The target is DndE, a DNA sulfur modification protein from bacteria of the Terrabacteria group, and the binder is a nanobody of 114 residues. None of these nanobodies has been made or assayed, and all structures and binding outcomes are computed.

Target sequence: MVFKLKTSKETMRVFNDISANIHLQPFALAKIAIALSIRESAELDADSFNTDTDGLELNRQTITGEYDDLFKALIINKNGCDLSEEEYFPKYLKAHLDRGAKLLYAEYKYSGSNFYNHLANLDRSI

Starting nanobody: DVQLQESGGGLVQAGGSLRLSCAASGSISKFYVTGWWRQAPGKEREFVARITYSGRIALADSVKGRFTISIDSAENTLALQMNRLKPEDTAVYYCFAYDDTDYWGQGTQVTVSS

The predicted pose of the binder on its target:
């Protein structure tokens, strides 16, 4: 069973930038990024599954924590078929995390002083 | 390397309309987000509008209800429709795109006279 995940280099850059300016911890940003990607109507494409591993190393407990069963259920539902643990965590969760980081950067970059309001609206959209 | 080129700027009277276009040398639908920023003389560049590749739109509060952003995939352009223009909208308008790299156009002048 895989308990660690390496993010893409872009995910690391995005999380470092946001953490420096908004004072959110990387583990909170990871959960938000995954949620944004799950909410996204576009399906994961081949590029989403082929992001690099040159970023942050994160423990599964840090990324999903007590919400792991919820994230897995949401990802399986979006995928339309069941996933093994070896598919879920190192493949699908990583893809959602790395795509979610790009979506999070778009919200952060283009919401300015209203970024927290965008995050609150995410809660209502899920 | 992607190049962005704005067009459609000009002089317009208050209450008028103007449509800006941004042409991209690569496929504009590949960007995670595209949008418009503006800069008035002596002021910092400020956000106007953006659209994500899945069609999610955000607008600055100052332009909500007046401006519309859209992508024309067939023409490979990003558009900003500006209605009920005010003198405060006077600025250089810049096209912006993000695909792990930030791309900016050179800007187009919009001047709104009273």
């Amino acid at each position: 069973m895989v308990f660690k995940l390496k993010t893409s280099k872009e995910t690391m850059r995005v999380f470092n930038d946001i953490s420096a300016n908004i004072h959110l911890q990387p583990f909170a940003l990871a959960k938000i990024a995954i949620a944004l990607s799950i909410r996204e109507s576009a399906e994961l494409d081949a590029d989403s599954f082929n992001t690099d591993t040159d970023g942050l190393e994160l423990n599964r407990q840090t990324i999903t924590g007590e919400y792991d069963d919820l994230f897995k259920a949401l990802i399986i539902n979006k995928n339309g078929c069941d996933l093994s643990e070896e598919e879920y965590f190192p493949k699908y969760l990583k893809a959602h995390l790395d795509r979610g980081a790009k979506l999070l950067y778009a919200e952060y970059k283009y919401s300015g002083s209203n970024f927290y309001n965008h995050l609150a609206n995410l809660d209502r959209s899920i | 390397d992607v190049q962005l080129q704005e067009s459609g700027g000009g002089l317009v009277q208050a209450g008028g309309s103007l449509r800006l276009s941004c042409a991209a040398s690569g496929s504009i639908s590949k960007f995670y987000v595209t949008g418009w920023w503006r800069q008035a003389p002596g002021k910092e560049r400020e956000f106007v509008a953006r659209i994500t590749y899945s069609g999610r739109i955000a607008l600055a509060d100052s332009v909500k209800g007046r401006f519309t952003i859209s992508i024309d995939s067939a023409e490979n352009t990003l558009a900003l429709q500006m209605n009920r223009l005010k003198p405060e909208d006077t600025a250089v308008y810049y096209c912006f795109a993000y695909d792990d790299t930030d791309y900016w156009g050179q800007g187009t002048q919009v001047t709104v006279s009273s």

The site is largely helical. It presents the target's charged Glu10, Lys102 and Glu107 alongside Tyr105, Ala106 and Tyr110, with Glu40 on a nearby loop. Numbering is sequential along each chain and follows no antibody scheme. Every substitution is in the nanobody, and each mutant is built from and compared with the template, the best design up to that point.

## Mutant 1: positions 32 and 53

Tyr32 to Glu in CDR1 is combined with Tyr53 to Ser in CDR2. These tyrosines rest against the target's Lys102 and Glu40, respectively. The mutant is expected to fall short of the template in binding. No reliable pose emerges, perhaps because neither replacement offers a ring's broad packing surface.

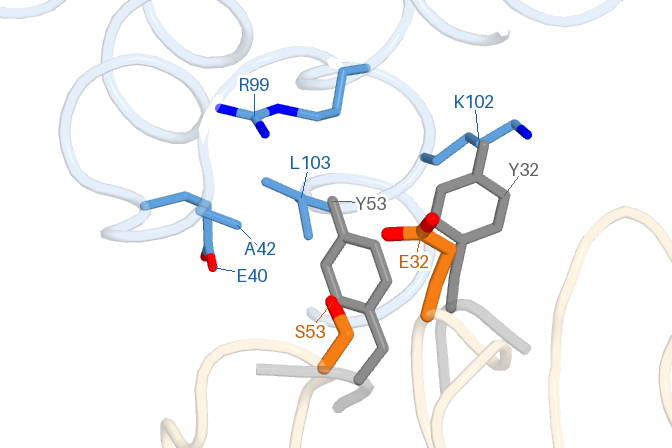
Tyr32 to Glu and Tyr53 to Ser, with old side chains gray, new ones orange, and target residues, including Glu40 and Lys102, blue. Dashes in these pictures mark polar contacts in a single prediction; the description keeps to bonds found in a majority of the models.

## Mutant 2: positions 33 and 98

Val33 to Trp accompanies Tyr98 to Asn. The CDR1 valine touches the target's Ala106 and Tyr110, while the CDR3 tyrosine hydrogen-bonds to its Glu10 and lies against its Tyr105. The predicted interaction suffers, and the complex is poorly defined. Crowding at one position or lost reach at the other could be responsible.

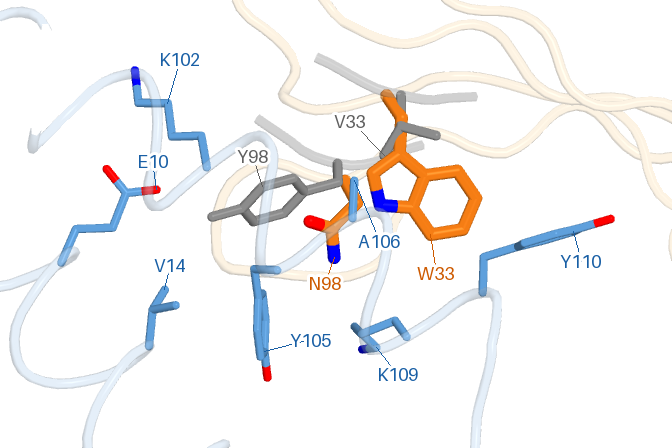
Val33 to Trp and Tyr98 to Asn near target Glu10, Tyr105, Ala106 and Tyr110.

## Mutant 3: position 100

Asp100 to Gln neutralizes a CDR3 residue that forms a salt bridge with the target's Lys102 but also presses against its like-charged Glu10. The mutant is modelled as the weaker binder and cannot be placed with certainty. Losing the bridge may cost more than relieving the repulsion returns.

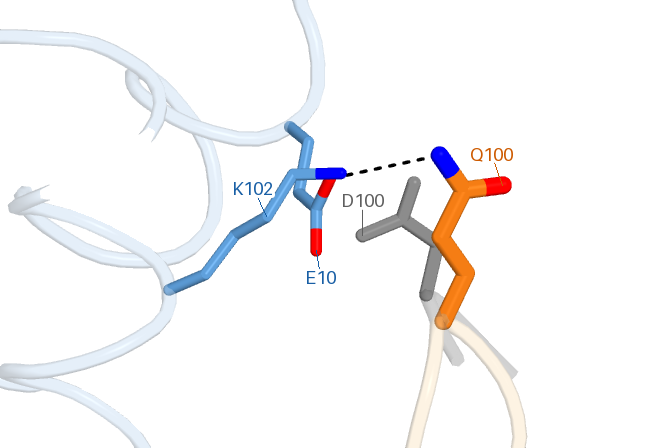
Asp100 to Gln beside target Glu10 and Lys102.

## Mutant 4: positions 54 and 98

Ser54 to Pro and Tyr98 to Val replace hydrogen-bond partners of the target's Glu40 and Glu10, respectively. Relative to the template, they weaken the predicted interaction. The binding geometry is unresolved, but neither new side chain can donate a hydrogen bond, and proline may also distort CDR2.

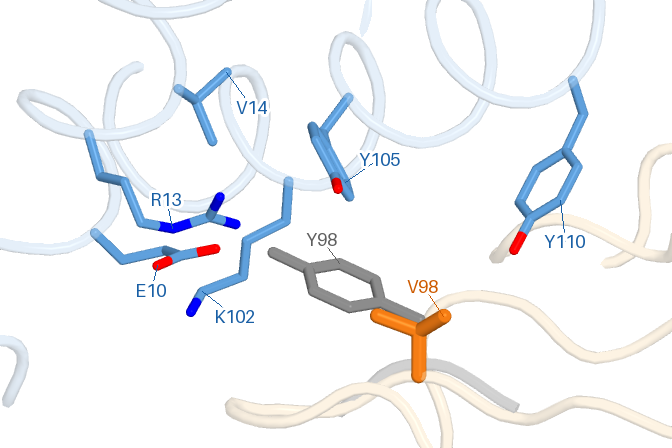
Tyr98 to Val, overlaid on the template's pose, near target Glu10 and Tyr105.

## Mutant 5: position 32

Tyr32 to Ser alone removes the ring lying against the target's Lys102. The calculations indicate that this disfavors complex formation, and they yield no dependable pose. Serine is probably too short to cover the lysine's aliphatic stem.

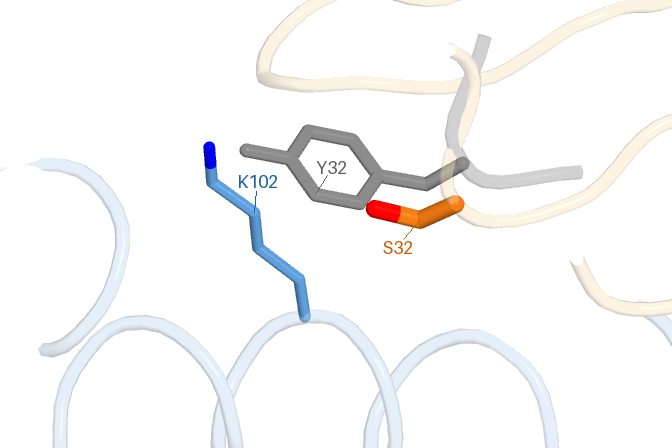
Tyr32 to Ser beside target Lys102.

## Mutant 6: positions 50 and 102

Arg50 to Lys is paired with Asp102 to Trp. The CDR2 arginine forms a salt bridge with the target's Glu107 and leans on its Tyr110, whereas the CDR3 aspartate only grazes its Tyr105 and Lys109. Predicted recognition is poorer than in the template, with no settled orientation. Lysine keeps the charge but lacks arginine's flat guanidinium group, and tryptophan puts bulk in place of an acid; either could matter.

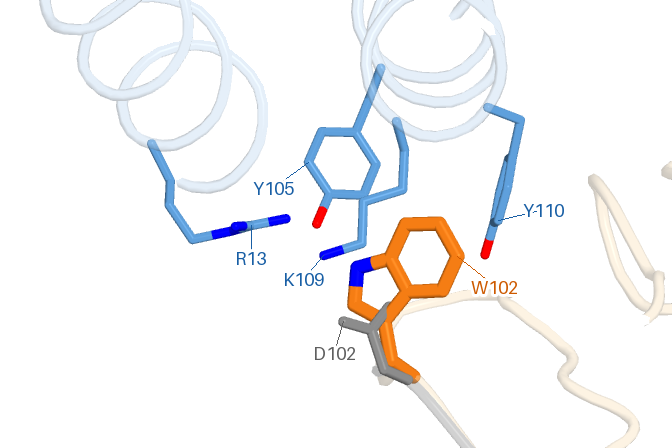
Asp102 to Trp, overlaid on the template's pose, near target Tyr105 and Lys109.

## Mutant 7: positions 101 and 102

Thr101 to Gly and Asp102 to Glu alter neighbors in CDR3. The threonine has no lasting contact with the target, and the aspartate lightly brushes target Tyr105 and Lys109. The mutant is expected to surpass the template by a wide margin, and it replaces it.

The binder's Glu102 hydrogen-bonds to and packs against target Tyr110, while Gly101 stays out of contact. Elsewhere, the binder's Tyr32 gains target Arg99 and Leu103, its Asp99 pairs with target Lys102, and its Asp100 stops pressing on target Glu10. A longer acid and a more flexible backbone may together seat the loop better, though their contributions cannot be separated.

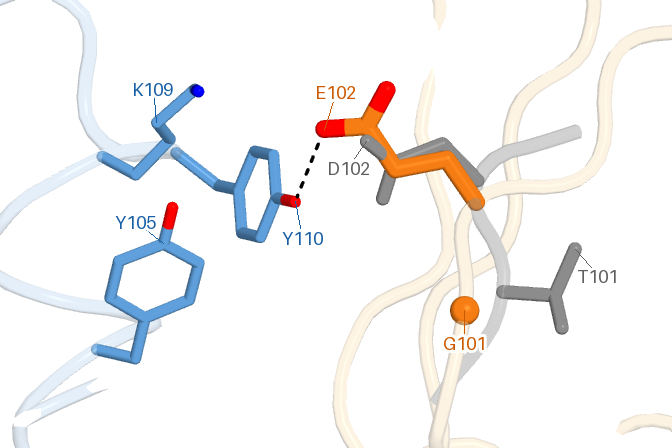
Thr101 to Gly and Asp102 to Glu with target Tyr105, Lys109 and Tyr110.

## Mutant 8: positions 50 and 54

Arg50 to Tyr is combined with Ser54 to Pro. Besides pairing with target Glu107, the arginine now hydrogen-bonds to target Ser111 and the backbone of Tyr110; the serine bonds to target Glu40. The modelled interaction suffers greatly, and no credible pose remains. Losing both sets of polar contacts at once may unseat CDR2.

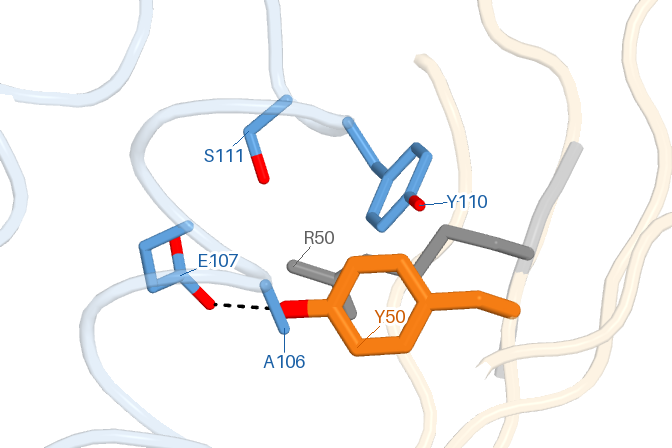
Arg50 to Tyr near target Glu107, Tyr110 and Ser111.

## Mutant 9: positions 96 and 102

Phe96 to Val and Glu102 to Phe change two CDR3 residues that touch the target's Tyr110, the glutamate also through a hydrogen bond. The mutant is predicted to be much the weaker binder, and its placement is uncertain. Valine offers less packing surface, and phenylalanine cannot keep the hydrogen bond, so either may contribute.

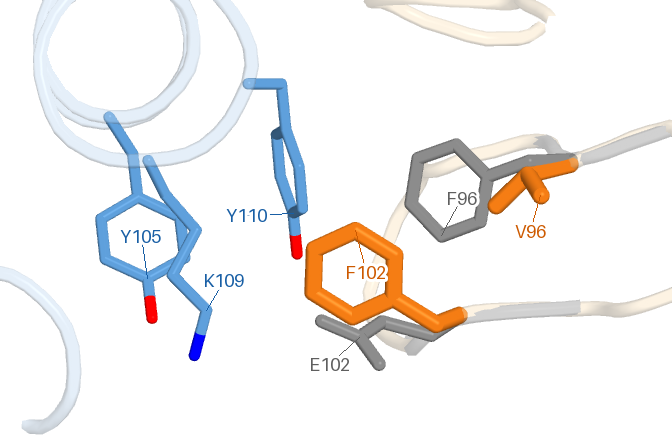
Phe96 to Val and Glu102 to Phe, overlaid on the template's pose, near target Lys109 and Tyr110.

## Mutant 10: positions 98 and 99

Tyr98 to Leu accompanies Asp99 to Tyr. Tyr98 hydrogen-bonds to target Glu10 and nestles among target Lys102, Tyr105 and Tyr110, while Asp99 forms a salt bridge with that lysine. The pair makes the computed interaction far weaker and leaves the complex ill defined. Leucine probably cannot supply the tyrosine's combined packing and hydrogen bonding, although the added ring at 99 may also interfere.

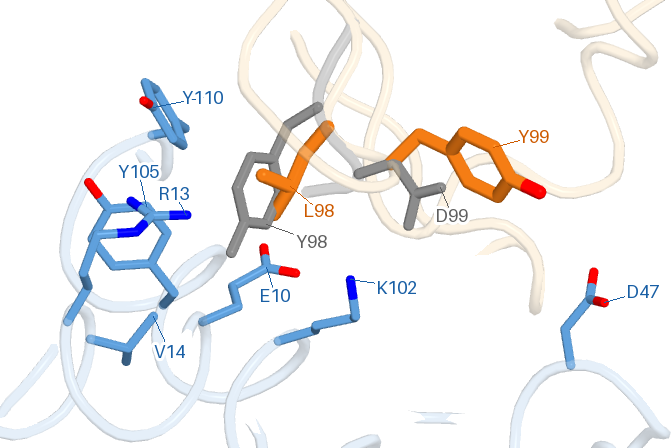
Tyr98 to Leu and Asp99 to Tyr near target Glu10, Lys102 and Tyr105.

## Mutant 11: positions 30 and 98

Lys30 to Tyr, at a CDR1 position that skims the target's Asp47, is paired with Tyr98 to Leu, which again replaces the partner of target Glu10. The calculations indicate that this strongly disfavors complex formation, with no trustworthy pose. Because Lys30 is peripheral, suspicion falls on the loss of Tyr98, though that change is not isolated.

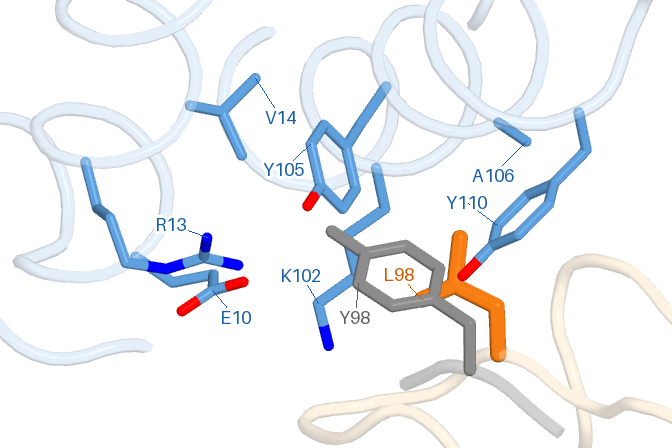
Tyr98 to Leu among target Glu10, Lys102, Tyr105 and Tyr110.

## Mutant 12: position 50

Arg50 to Ile alone replaces the binder's polar link to target Glu107, Tyr110 and Ser111. Modelled recognition is poorer than in the template. Ile50 still packs against target Tyr110, and the binder's Arg56 is no longer near the like-charged target Arg39, but these apparently do not offset the lost salt bridge and hydrogen bonds.

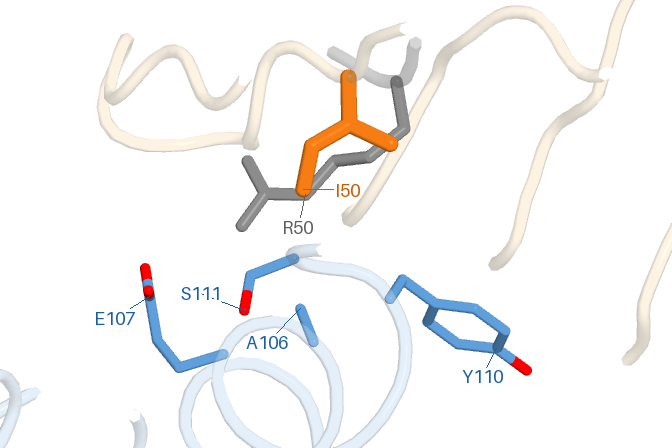
Arg50 to Ile near target Glu107, Tyr110 and Ser111.

## Mutant 13: positions 50 and 99

Arg50 to Ile is now combined with Asp99 to Leu, replacing residues that form salt bridges with target Glu107 and Lys102, respectively. The mutant is expected to surpass the template in binding, and both substitutions are carried forward.

The nanobody shifts on the target. Ile50 lies against target Lys109 and Tyr110, while Leu99 scarcely reaches target Lys102. The binder's Thr52 gains target Tyr110 as Val33 loses it, and its Tyr53 meets target Ala106 and hydrogen-bonds to target Glu107. Since Ile50 alone is unfavorable, Leu99 makes the difference in this background, perhaps because releasing both bridges permits a better fit.

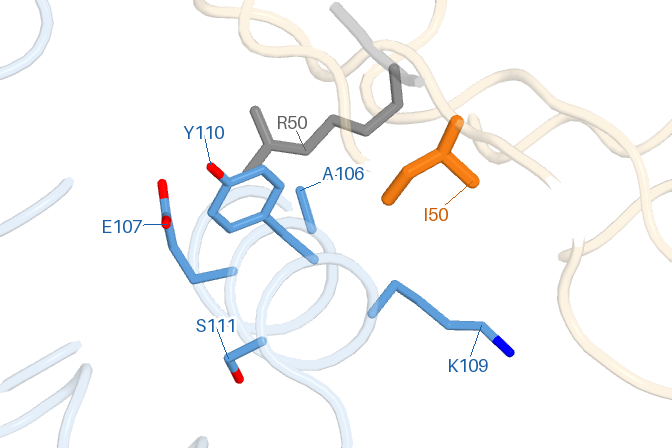
Arg50 to Ile with target Glu107, Lys109 and Tyr110.

## Mutant 14: positions 32 and 53

Tyr32 to Arg and Tyr53 to Asp exchange rings for charges. Tyr32 covers target Lys102 and Leu103; Tyr53 touches target Leu103 and Ala106 and hydrogen-bonds to target Glu107. The predicted interaction suffers severely, and no clear pose is found. Beyond the lost packing, each new charge would probably face a like charge on the target.

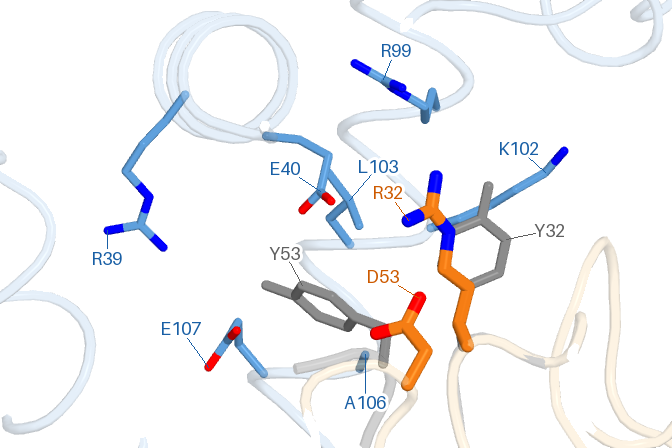
Tyr32 to Arg and Tyr53 to Asp, overlaid on the template's pose, near target Lys102, Leu103 and Glu107.

## Mutant 15: positions 53 and 100

Tyr53 to Asp, again replacing the partner of target Glu107, accompanies Asp100 to Arg, at a residue now only marginally touching target Glu10 and Lys102. The mutant is computed to be a much weaker binder, without a convincing orientation. Repulsion between Asp53 and the target's glutamates is plausible, but the charge reversal at 100 may share responsibility.

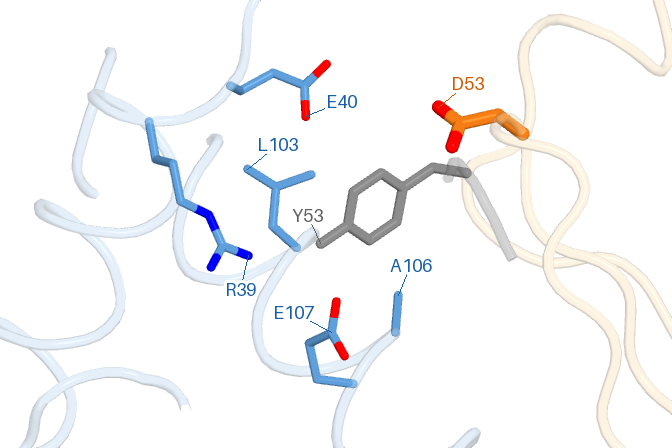
Tyr53 to Asp, overlaid on the template's pose, near target Glu40 and Glu107.

## Mutant 16: position 33

Val33 to Trp alone enlarges the side chain facing the target's Ala106. Relative to the template, it makes the predicted interaction far weaker. No reliable pose is obtained, which suggests that there is no room for an indole so close to the helix.

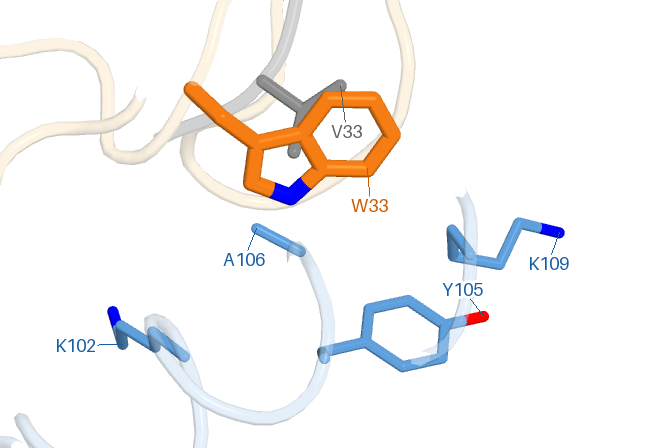
Val33 to Trp near target Tyr105, Ala106 and Lys109.

## Mutant 17: position 96

Phe96 to Tyr adds a hydroxyl to the ring now resting on the target's Lys109. The calculations indicate that this favors complex formation, and the mutant becomes the template. Tyr96 keeps the same packing, while the binder's Glu102 gains a salt bridge with target Arg13. The hydroxyl has no evident target partner, so the benefit may be indirect, through a small adjustment of CDR3.

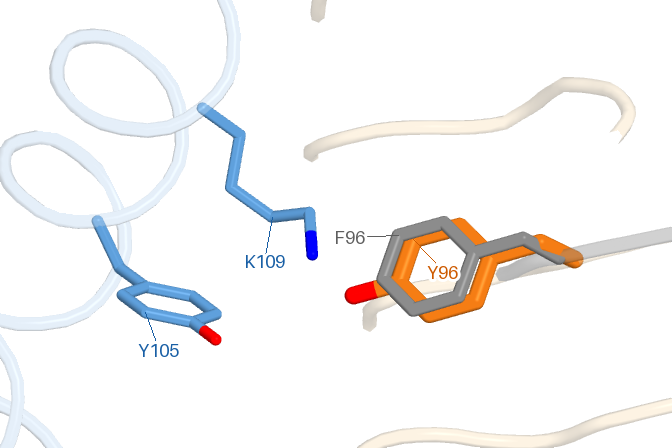
Phe96 to Tyr beside target Tyr105 and Lys109.

## Mutant 18: positions 33 and 96

Val33 to Gln and Tyr96 to Asn place amides where the binder packs against target Ala106 and Lys109, respectively. Predicted recognition is poorer than in the template. Both amides hydrogen-bond to target Lys109, and Gln33 also bonds to the backbone of target Ala106, but the framework residue Trp37 loses its contact with the lysine. Exposed hydrogen bonds compete with water and may repay less than the aromatic packing they replace.

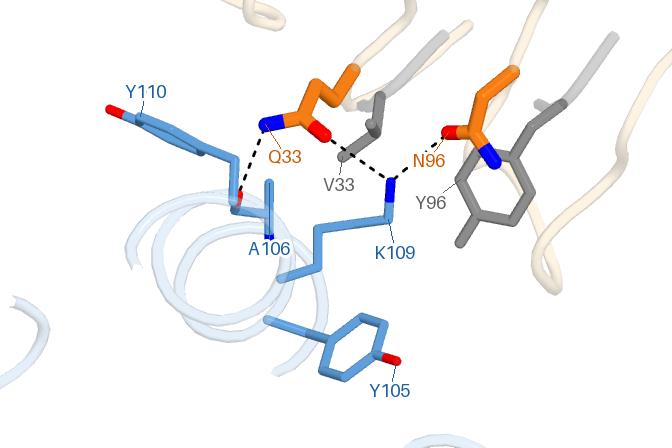
Val33 to Gln and Tyr96 to Asn with target Ala106 and Lys109.

## Mutant 19: positions 33 and 34

Val33 to Ala trims the side chain touching target Ala106, and Thr34 to Ile changes a neighbor with no persistent target contact. The mutant is expected to surpass the template, and both substitutions are kept.

Ala33 only grazes target Ala106, and Ile34 makes no steady contact. The binder's Phe47 gains target Tyr110, while its Tyr53 leaves target Ala106 and Glu107 for Glu40 and Ala42. Similar gains occur in mutant 18, so they cannot alone explain the result. Reduced bulk at 33 or better internal packing at 34 may help.

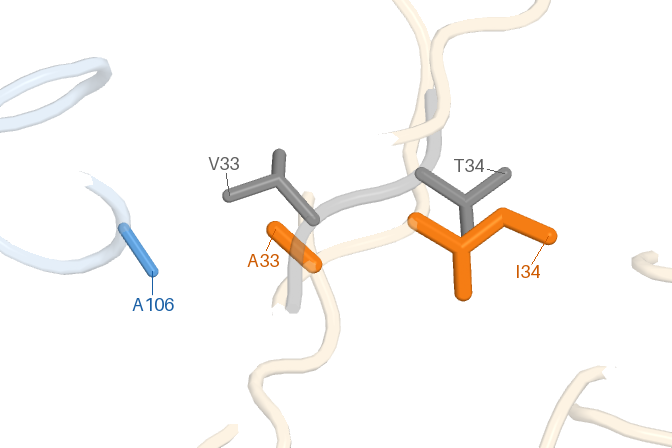
Val33 to Ala and Thr34 to Ile with target Ala106.

## The resulting interface

Mutant 19 is the best design overall, with a confidently modelled interface and far better predicted binding than the starting nanobody. It carries Val33 to Ala, Thr34 to Ile, Arg50 to Ile, Phe96 to Tyr, Asp99 to Leu, Thr101 to Gly and Asp102 to Glu.

Final nanobody: DVQLQESGGGLVQAGGSLRLSCAASGSISKFYAIGWWRQAPGKEREFVAIITYSGRIALADSVKGRFTISIDSAENTLALQMNRLKPEDTAVYYCYAYLDGEYWGQGTQVTVSS

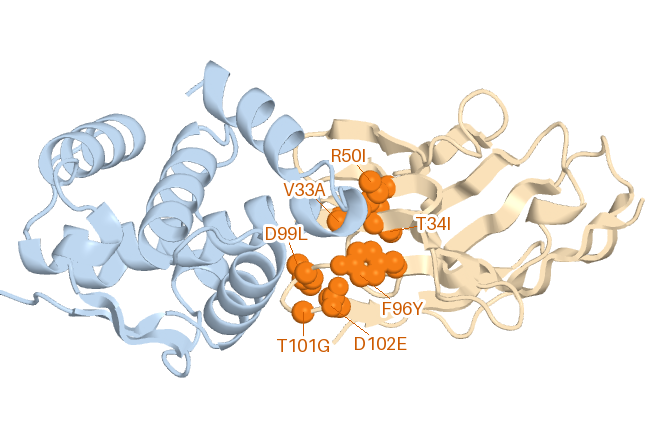
The final complex, with the target pale blue, the binder pale orange and side chains that differ from the start as orange spheres.

The predictions favor an aromatic binding surface supported by a few charge pairs. The binder's Tyr32 covers target Arg99, Lys102 and Leu103, and its Tyr53 spans target Glu40, Ala42 and Leu103. Its Tyr98 hydrogen-bonds to target Glu10 while packing against target Lys102 and Tyr105. The binder's Trp37 and Tyr96 lie against target Lys109, and its Trp37, Phe47, Ile50 and Ala58 surround target Tyr110. Among the charges, the binder's Glu102 bridges target Arg13 and Lys109 and hydrogen-bonds to target Tyr105, while its Arg56 pairs with target Glu107.

On the binder, the predictions favor a small residue at 33, a long acid at 102 alongside glycine at 101, and isoleucine at 50 when leucine occupies 99. They disfavor tryptophan at 33 and serine at 32. On the less direct evidence of paired substitutions, they also argue against giving up the rings at 53, 96 and 98, introducing charge at 32 or 53, and placing proline at 54 or an aromatic residue at 102.